# Redesigning a nanobody against a DUF4249 family protein, swap by swap

The target is a DUF4249 family protein from Bacteroidota, and the sequence shown may be one domain of it. The binder is a nanobody, a single antibody domain that grips mainly through three loops, CDR1 to CDR3. All structures and binding effects described here were computed; none were measured.

Target sequence: MKHYLIIFLSCFFISCDPEENDLGPNFIDPNPNDVEIRIKNKTSYLLDSVYINTSGGESLYGNLSLFERSSYSSFRFAYPIFNIKFKVAEKKFSYTPASYDGEEKIANGKYTLEISEIDTSAISFSYFLNED

Starting binder: QVQLVESGGGLVQAGGSLRLSCAASGYTSNILVIGWFRQAPGKEREGVAAMELSDGEILYADSVKGRFTISRDKGKNTVYLQMDSLKPEDTATYYCAAEVRLSGGGTEYQWGQGTQVTVSS

Predicted complex (target, then binder):
């Protein structure tokens, strides 16, 4: 993407000191790092079959009780929004982004997806993606 | 490992009160969340109340809000559940449970043996 070249130019503008590896001023090798995401249940419900798909991968996290955090799963990339699915007492909850147009991939690193504010009558929930 | 021992269960009439205690021992510095769950015969285990130890944030199940209070004795690694205005539907085995950090960054719940609470009409 041409946007990534702009990012490298900004790093060069900030005067990141060049290394003797001669990949050019401020050039950074393709980043092998992954986006790591874990789930935290901030609700009073047992979350069953928690699943996400970031377009950069998918993962099944299983069951999560009150305040429980999952292990991290690794993804090639993610956007700030992505597909989320789980069940509460056999009721299915999901969020599927309509599109990723205009979204930029989040930086490689560790994140916690907090699930909160479940309404089992409206079949709705809130979520928030925290950088760790 | 963490060991959790519950006490304080028993038989009480509707409208009464009980206080459950959970003594935690072992590698308690690895505890991230500690709380109470319950399971009635033929039902799934459900969360009742829990506390995140890093910041003291507390959650209650909607069915117990305003009647139950979770608290902690910081000096003794003891967590309490004060149960007031008890109802027959509160009848269950109550478990103390802790979310414990594992090597490698994951967590798991570790559970106590359970204590029976029976609320009669």
């Amino acid at each position: 993407m041409k946007h990534y070249l702009i990012i490298f130019l900004s790093c060069f503008f900030i005067s990141c000191d060049p290394e003797e590896n001669d990949l050019g001023p401020n050039f950074i090798d393709p980043n092998p790092n992954d986006v790591e995401i874990r789930i935290k249940n901030k609700t009073s419900y047992l979350l069953d079959s928690v699943y996400i798909n970031t377009s950069g991968g998918e993962s099944l996290y299983g069951n999560l009780s009150l305040f429980e955090r999952s292990s991290y799963s690794s993804f090639r990339f993610a956007y700030p929004i992505f597909n989320i699915k789980f069940k509460v007492a056999e009721k299915k909850f999901s969020y599927t982004p309509a599109s990723y147009d205009g979204e930029e991939k989040i930086a490689n690193g560790k994140y916690t997806l907090e699930i909160s504010e479940i309404d089992t009558s409206a079949i709705s929930f809130s979520y928030f993606l925290n950088e760790d | 490992q963490v060991q959790l021992v519950e006490s304080g269960g028993g038989l009480v009439q509707a409208g009464g009160s009980l206080r459950l205690s959970c003594a935690a021992s072992g590698y308690t510095s690895n505890i991230l969340v500690i709380g109470w769950f319950r399971q009635a015969p033929g039902k799934e285990r459900e969360g009742v109340a829990a506390m995140e130890l890093s910041d003291g944030e507390i959650l209650y199940a909607d069915s117990v809000k305003g009647r139950f209070t979770i608290s902690r004795d910081k000096g003794k690694n003891t967590v309490y559940l004060q149960m007031d205005s008890l109802k027959p539907e509160d009848t269950a085995t109550y478990y103390c449970a802790a979310e414990v950090r594992l090597s490698g960054g994951g967590t798991e719940y570790q559970w106590g043996q359970g204590t029976q609470v029976t609320v009669s009409s």

Residues are numbered sequentially along each chain, not by an antibody scheme.

The site on the target mixes grease and charge. L66 and F67 offer a hydrophobic patch, K40, K42 and R69 bring positive charge, and E68 is a lone acid among them. In the starting model, binder residues V33, F37, A50 and L59 covered the patch, while E52 and E57 paired with the basic residues. From CDR3, E99, T107 and Y109 reached the stretch from S65 to R69.

Each variant was compared with the incumbent, the best design so far. A variant predicted to bind tighter took over that role; any other was set aside.

## L59->A

L59, in CDR2, lay against target residues K42, T43, L66 and F67. Alanine keeps the hydrophobic character but removes most of the side chain.

The binder was likely looser than the incumbent, by prediction, so L59 stayed. The model could not place A59 with confidence. The likely cost was lost hydrophobic surface over the patch.

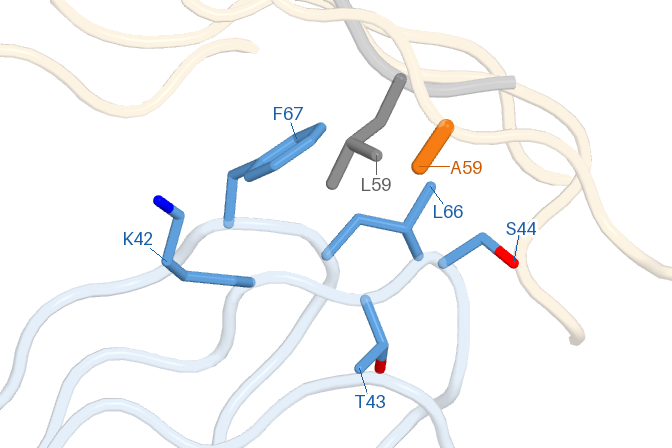
L59->A, with the old side chain in gray, the new one in orange and target residues K42, T43, S44, L66 and F67 in blue. Throughout, dashed lines are the polar contacts of just the one model drawn; a bond that most other predictions lack is treated as absent in the text.

## L59->I, E99->R and T107->Y

This variant reshaped L59 and changed two CDR3 residues. E99 packed against target E68 and R69 and hydrogen-bonded to the backbone of R69, as did T107.

The modeled complex suggested that the trio loosened binding relative to the incumbent. None of the three new side chains settled into a reliable position. R99 would bring positive charge towards the target's R69, a plausible problem, but the swaps came together and can't be ranked.

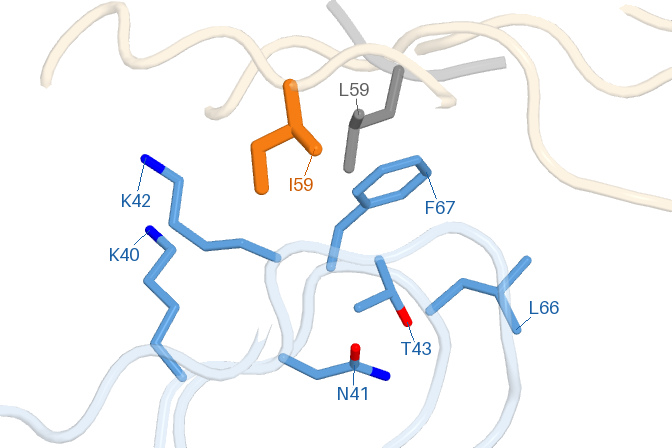
L59->I, shown with target residues K40, N41, K42, T43, L66 and F67.

## L32->M

L32, in CDR1, made only light contact with the target's R69. Methionine is also hydrophobic, but longer and more flexible.

The variant's predicted affinity for the target was maintained, and L32 was kept. M32 touched R69 just as lightly, which fits a swap between similar side chains at the margin of the interface.

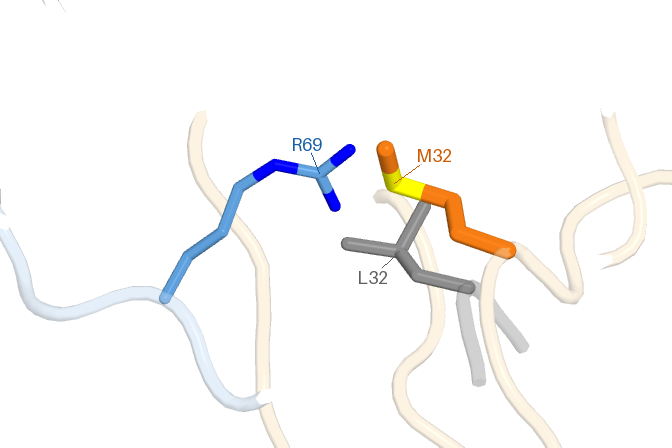
L32->M beside target residue R69.

## E52->Q

E52, in CDR2, formed salt bridges with two target residues, K40 and R69. Glutamine is nearly the same size but carries no charge.

The complex with Q52 was likely looser than with the incumbent, according to the model. Q52 had no dependable placement. Because size barely changed, the missing negative charge is the likeliest reason.

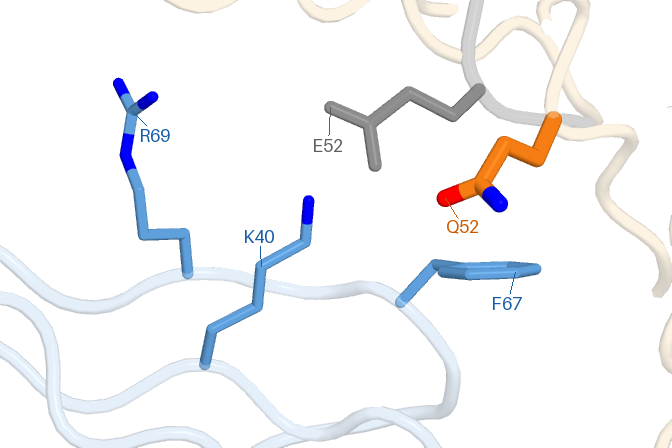
E52->Q, with target residues K40, F67 and R69 drawn.

## L32->I, E99->R and T107->H

Here the light contact from L32 was altered along with both CDR3 residues that hydrogen-bonded to the backbone of the target's R69.

The prediction was a binder likely looser than the incumbent. All three replacements were poorly defined in the model. As before, R99 put like charge near R69, but the shares of I32 and H107 can't be separated from it.

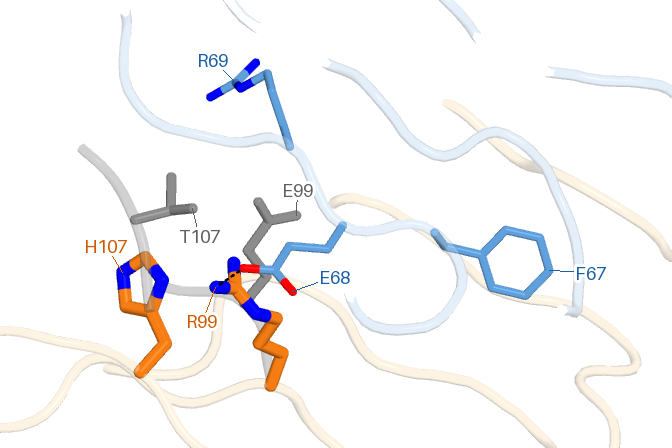
E99->R and T107->H, with target residues F67, E68 and R69.

## E52->V, E57->M and E99->I

This variant replaced three acids with hydrophobic residues. E52 bridged to the target's K40 and R69, E57 bridged to K42 and packed against F67, and E99 contacted E68 and R69.

The modeled complex suggested looser binding than the incumbent's. No new side chain found a trustworthy position. Removing three negative charges from a site rich in lysine and arginine probably hurt, though the variant can't say which loss mattered most.

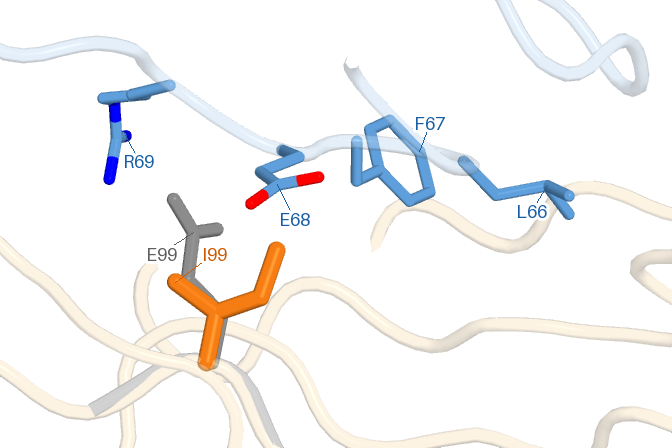
E99->I, laid onto the earlier design's pose, with target residues L66, F67, E68 and R69.

## V33->F

V33, in CDR1, packed against the target's F67. Phenylalanine is hydrophobic too, but larger and aromatic.

Predicted affinity for the target decreased, and V33 remained. The model gave F33 no secure position. Its extra bulk may have been hard to fit where the small valine had sat.

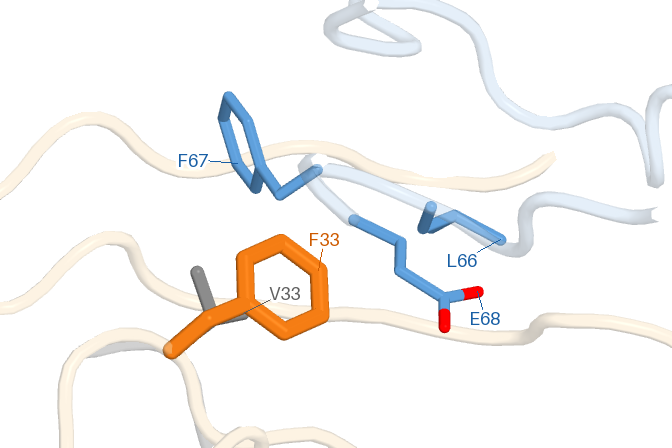
V33->F, laid onto the earlier design's pose, with target residues L66, F67 and E68.

## E99->K

This swap tested position 99 alone. E99 still packed against the target's E68 and R69 and hydrogen-bonded to the R69 backbone; lysine reverses its charge.

The complex bearing K99 was likely looser than the incumbent, the model indicated. K99 could not be placed confidently. Positive charge near R69 is the probable trouble, and here no other swap clouds the reading.

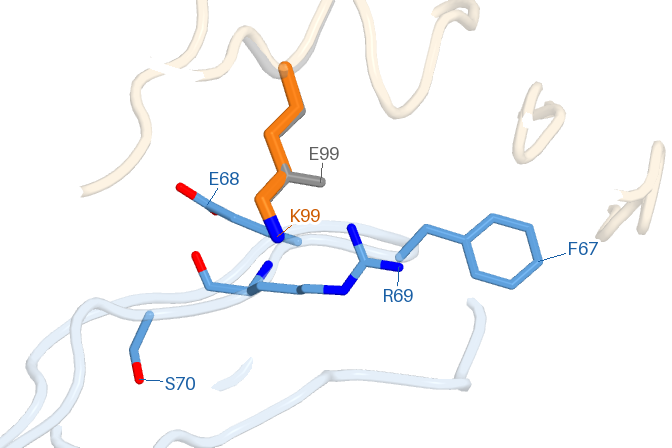
E99->K, laid onto the earlier design's pose, with target residues F67, E68, R69 and S70.

## G106->D and Y109->R

Both residues sit in CDR3. G106 grazed the target's S71, while Y109 packed against S65 and E68 and hydrogen-bonded to the backbone of L66.

The binder was predicted to be tighter than the incumbent, so D106 and R109 were carried forward together. D106 lightly touched S71 and Y72, and R109 packed against E68. Arginine's positive charge suits that acid, a likely contributor, but the pair was never split.

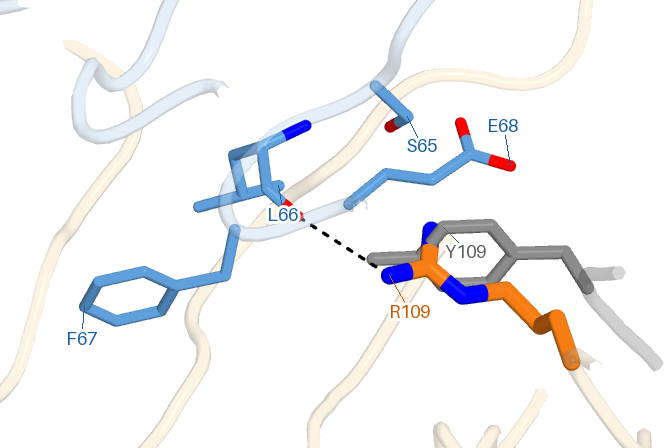
Y109->R, with target residues S65, L66, F67 and E68.

## M51->F and L59->S

In CDR2, M51 brushed the target's F67, while L59 packed against K42, T43 and F67. The variant put a bulky aromatic at the first position and a small polar residue at the second.

The modeled complex suggested much looser binding than the incumbent's. Neither F51 nor S59 had a well-defined position. Serine offers little hydrophobic surface to F67, which may explain part of the drop; the role of F51 is unresolved.

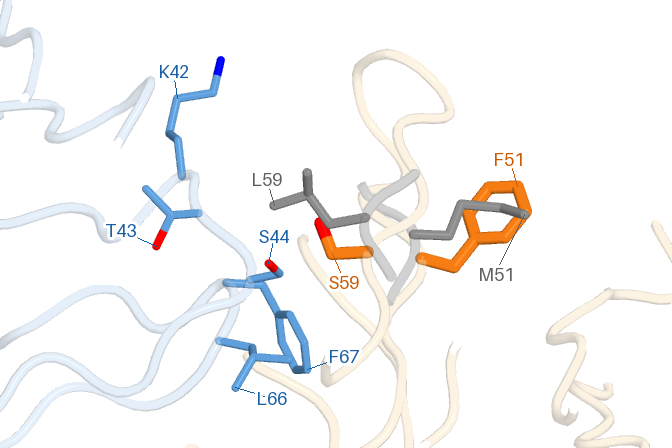
L59->S and M51->F, with target residues K42, T43, S44, L66 and F67.

## E99->D

In the incumbent, E99 packed against the target's R69, formed a salt bridge with it and hydrogen-bonded to its backbone. Aspartate keeps the negative charge on a shorter side chain.

The variant's affinity for the target increased, by prediction, and D99 was carried forward. Yet D99 only lightly touched F67, E68 and R69, and the binder's F37 lost its packing on S65. The listed contacts don't explain the gain, although the retained charge is compatible with the nearby arginine.

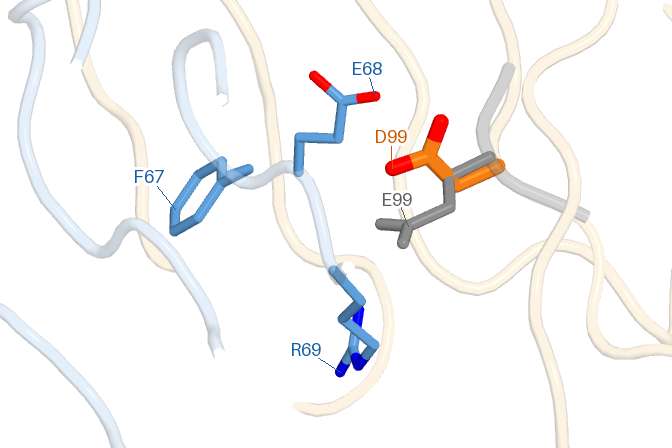
E99->D, with target residues F67, E68 and R69.

## D106->S and T107->S

D106 lightly touched the target's S71 and Y72, and T107 did the same to R38 and R69. Both became serine, which removed the charge at 106 and a methyl group at 107.

The complex was likely looser than with the incumbent, the model predicted. S106 packed against S71 and S107 still brushed R69, but the binder's R109 lost its salt bridge with E68. That loss is a plausible cause, though neither serine can be singled out.

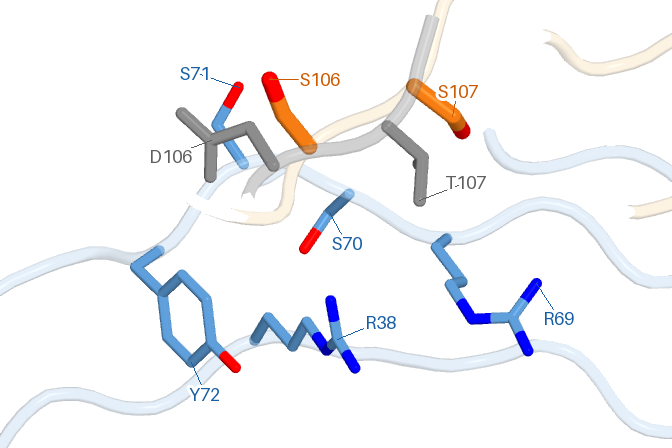
D106->S and T107->S, with target residues R38, R69, S70, S71 and Y72.

## I58->W

I58, in CDR2, made slight contact with the target's F67. Tryptophan is much larger and aromatic.

The prediction was a binder likely looser than the incumbent, so I58 stayed. W58 also made only slight contact with F67. Meanwhile, E57 lost its packing on F67 and R109 its salt bridge with E68, so the added bulk brought no clear return.

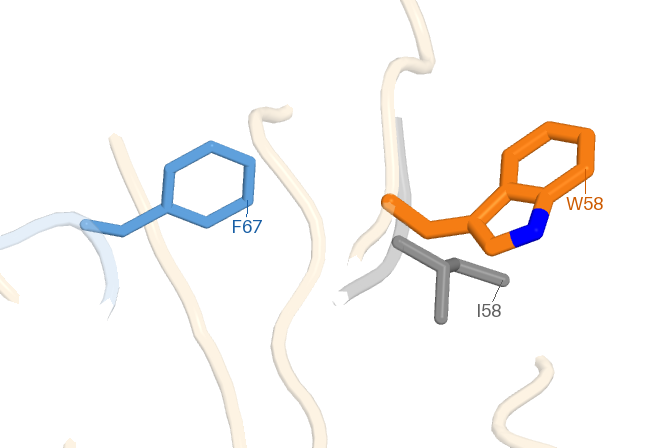
I58->W beside target residue F67.

## D99->P and G105->Q

D99 lightly touched the target's F67, E68 and R69. G105, also in CDR3, hydrogen-bonded through its own backbone to R38.

The modeled complex suggested that this pair loosened binding greatly relative to the incumbent. Neither new residue was placed reliably. Proline removes the acid and stiffens the loop, while glutamine adds a side chain where glycine had none; either could have contributed.

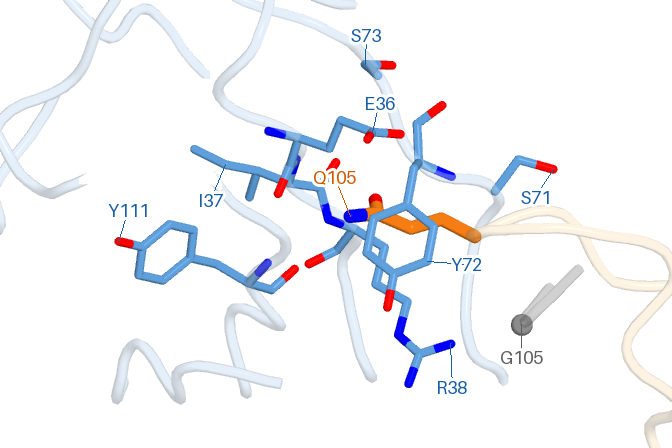
G105->Q, laid onto the earlier design's pose, with target residues E36, I37, R38, S71, Y72, S73 and Y111.

## I58->W, L59->A and G104->T

Two swaps tried earlier returned together, with a new one in CDR3. I58 touched the target's F67 lightly, L59 packed against K42, T43 and F67, and G104 made a backbone hydrogen bond to K110.

The variant's affinity for the target increased, according to the prediction, and all three swaps were carried forward. A59 packed against T43 and F67, W58 still only brushed F67, and T104 held no steady contact. E57's packing on F67 and R109's salt bridge with E68 were missing, as they were with W58 alone, so the contacts don't account for the gain. A large residue at 58 may pair better with a small one at 59, but T104 could also have helped.

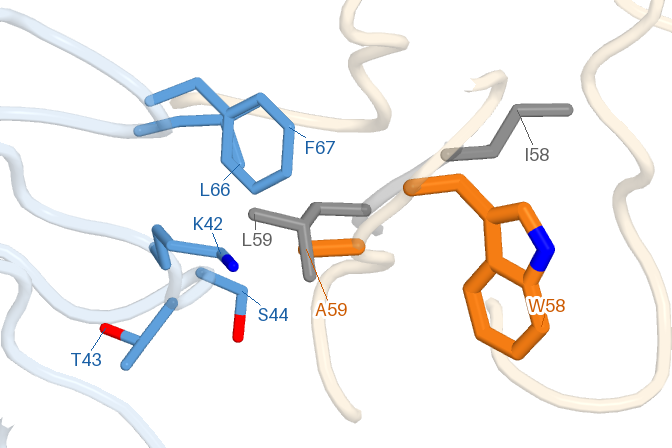
L59->A and I58->W, with target residues K42, T43, S44, L66 and F67.

## A50->D, E52->R and E57->R

All three sit in CDR2. A50 packed against the target's L66 and F67, E52 bridged to K40 and R69 while packing on F67, and E57 bridged to K42.

The complex was likely much looser than with the incumbent, by prediction. None of the new side chains had a confident position. Arginines facing lysines and an arginine probably repelled them, and D50 put charge against a hydrophobic patch, but the separate costs are unknown.

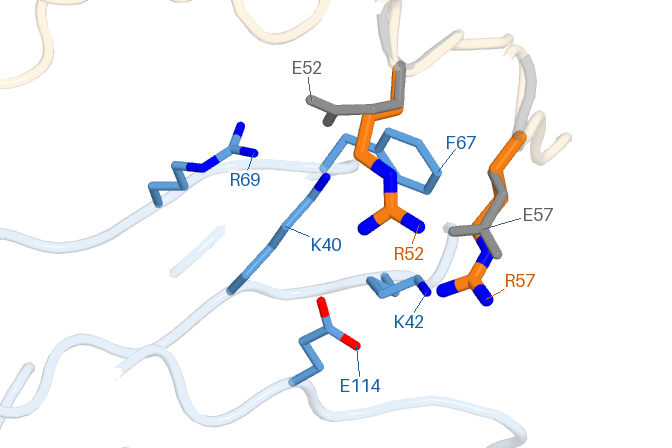
E52->R and E57->R, laid onto the earlier design's pose, with target residues K40, K42, F67, R69 and E114.

## The final design

The best design overall was the one carrying W58, A59, D99, T104, D106 and R109. It was predicted to bind far more tightly than the starting binder.

Final binder: QVQLVESGGGLVQAGGSLRLSCAASGYTSNILVIGWFRQAPGKEREGVAAMELSDGEWAYADSVKGRFTISRDKGKNTVYLQMDSLKPEDTATYYCAADVRLSTGDTERQWGQGTQVTVSS

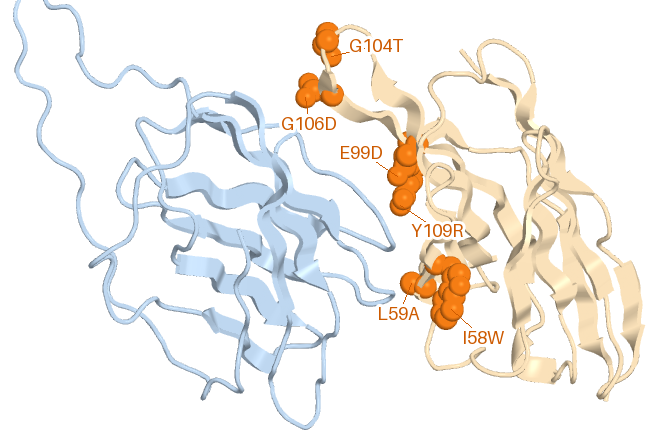
The whole final complex, with the target in pale blue, the binder in pale orange and the side chains that differ from the start as orange spheres.

## What this target wants from a binder

The predictions favor compact hydrophobic residues over L66 and F67. In the final model V33, F37, A50 and A59 fill that role. Phenylalanine at 33 was predicted to weaken binding, as was a variant that included aspartate at 50. Position 59 depends on context: alanine looked worse alone in the starting design, but belonged to a favorable trio with W58 and T104. Tryptophan at 58 likewise looked unfavorable alone.

They also favor acids facing the target's basic residues. E52 pairs with K40 and R69, and even neutral glutamine there was predicted to cost affinity. E57 pairs with K42, though its replacements were only tested alongside others. At 99, aspartate was favored over glutamate and lysine was disfavored; arginine, isoleucine and proline appeared only in weaker combinations.

Near the target's E68, the preference turns to positive charge. R109 packs there in the final model and hydrogen-bonds to S65 and the L66 backbone, although its benefit was only seen together with D106. Keeping T107 and G105 is the cautious choice, since every variant that changed them was predicted to be weaker, always with other swaps present.

What to avoid, on these predictions, is positive charge facing K40, K42 and R69, and polar or oversized side chains pressed into the hydrophobic patch.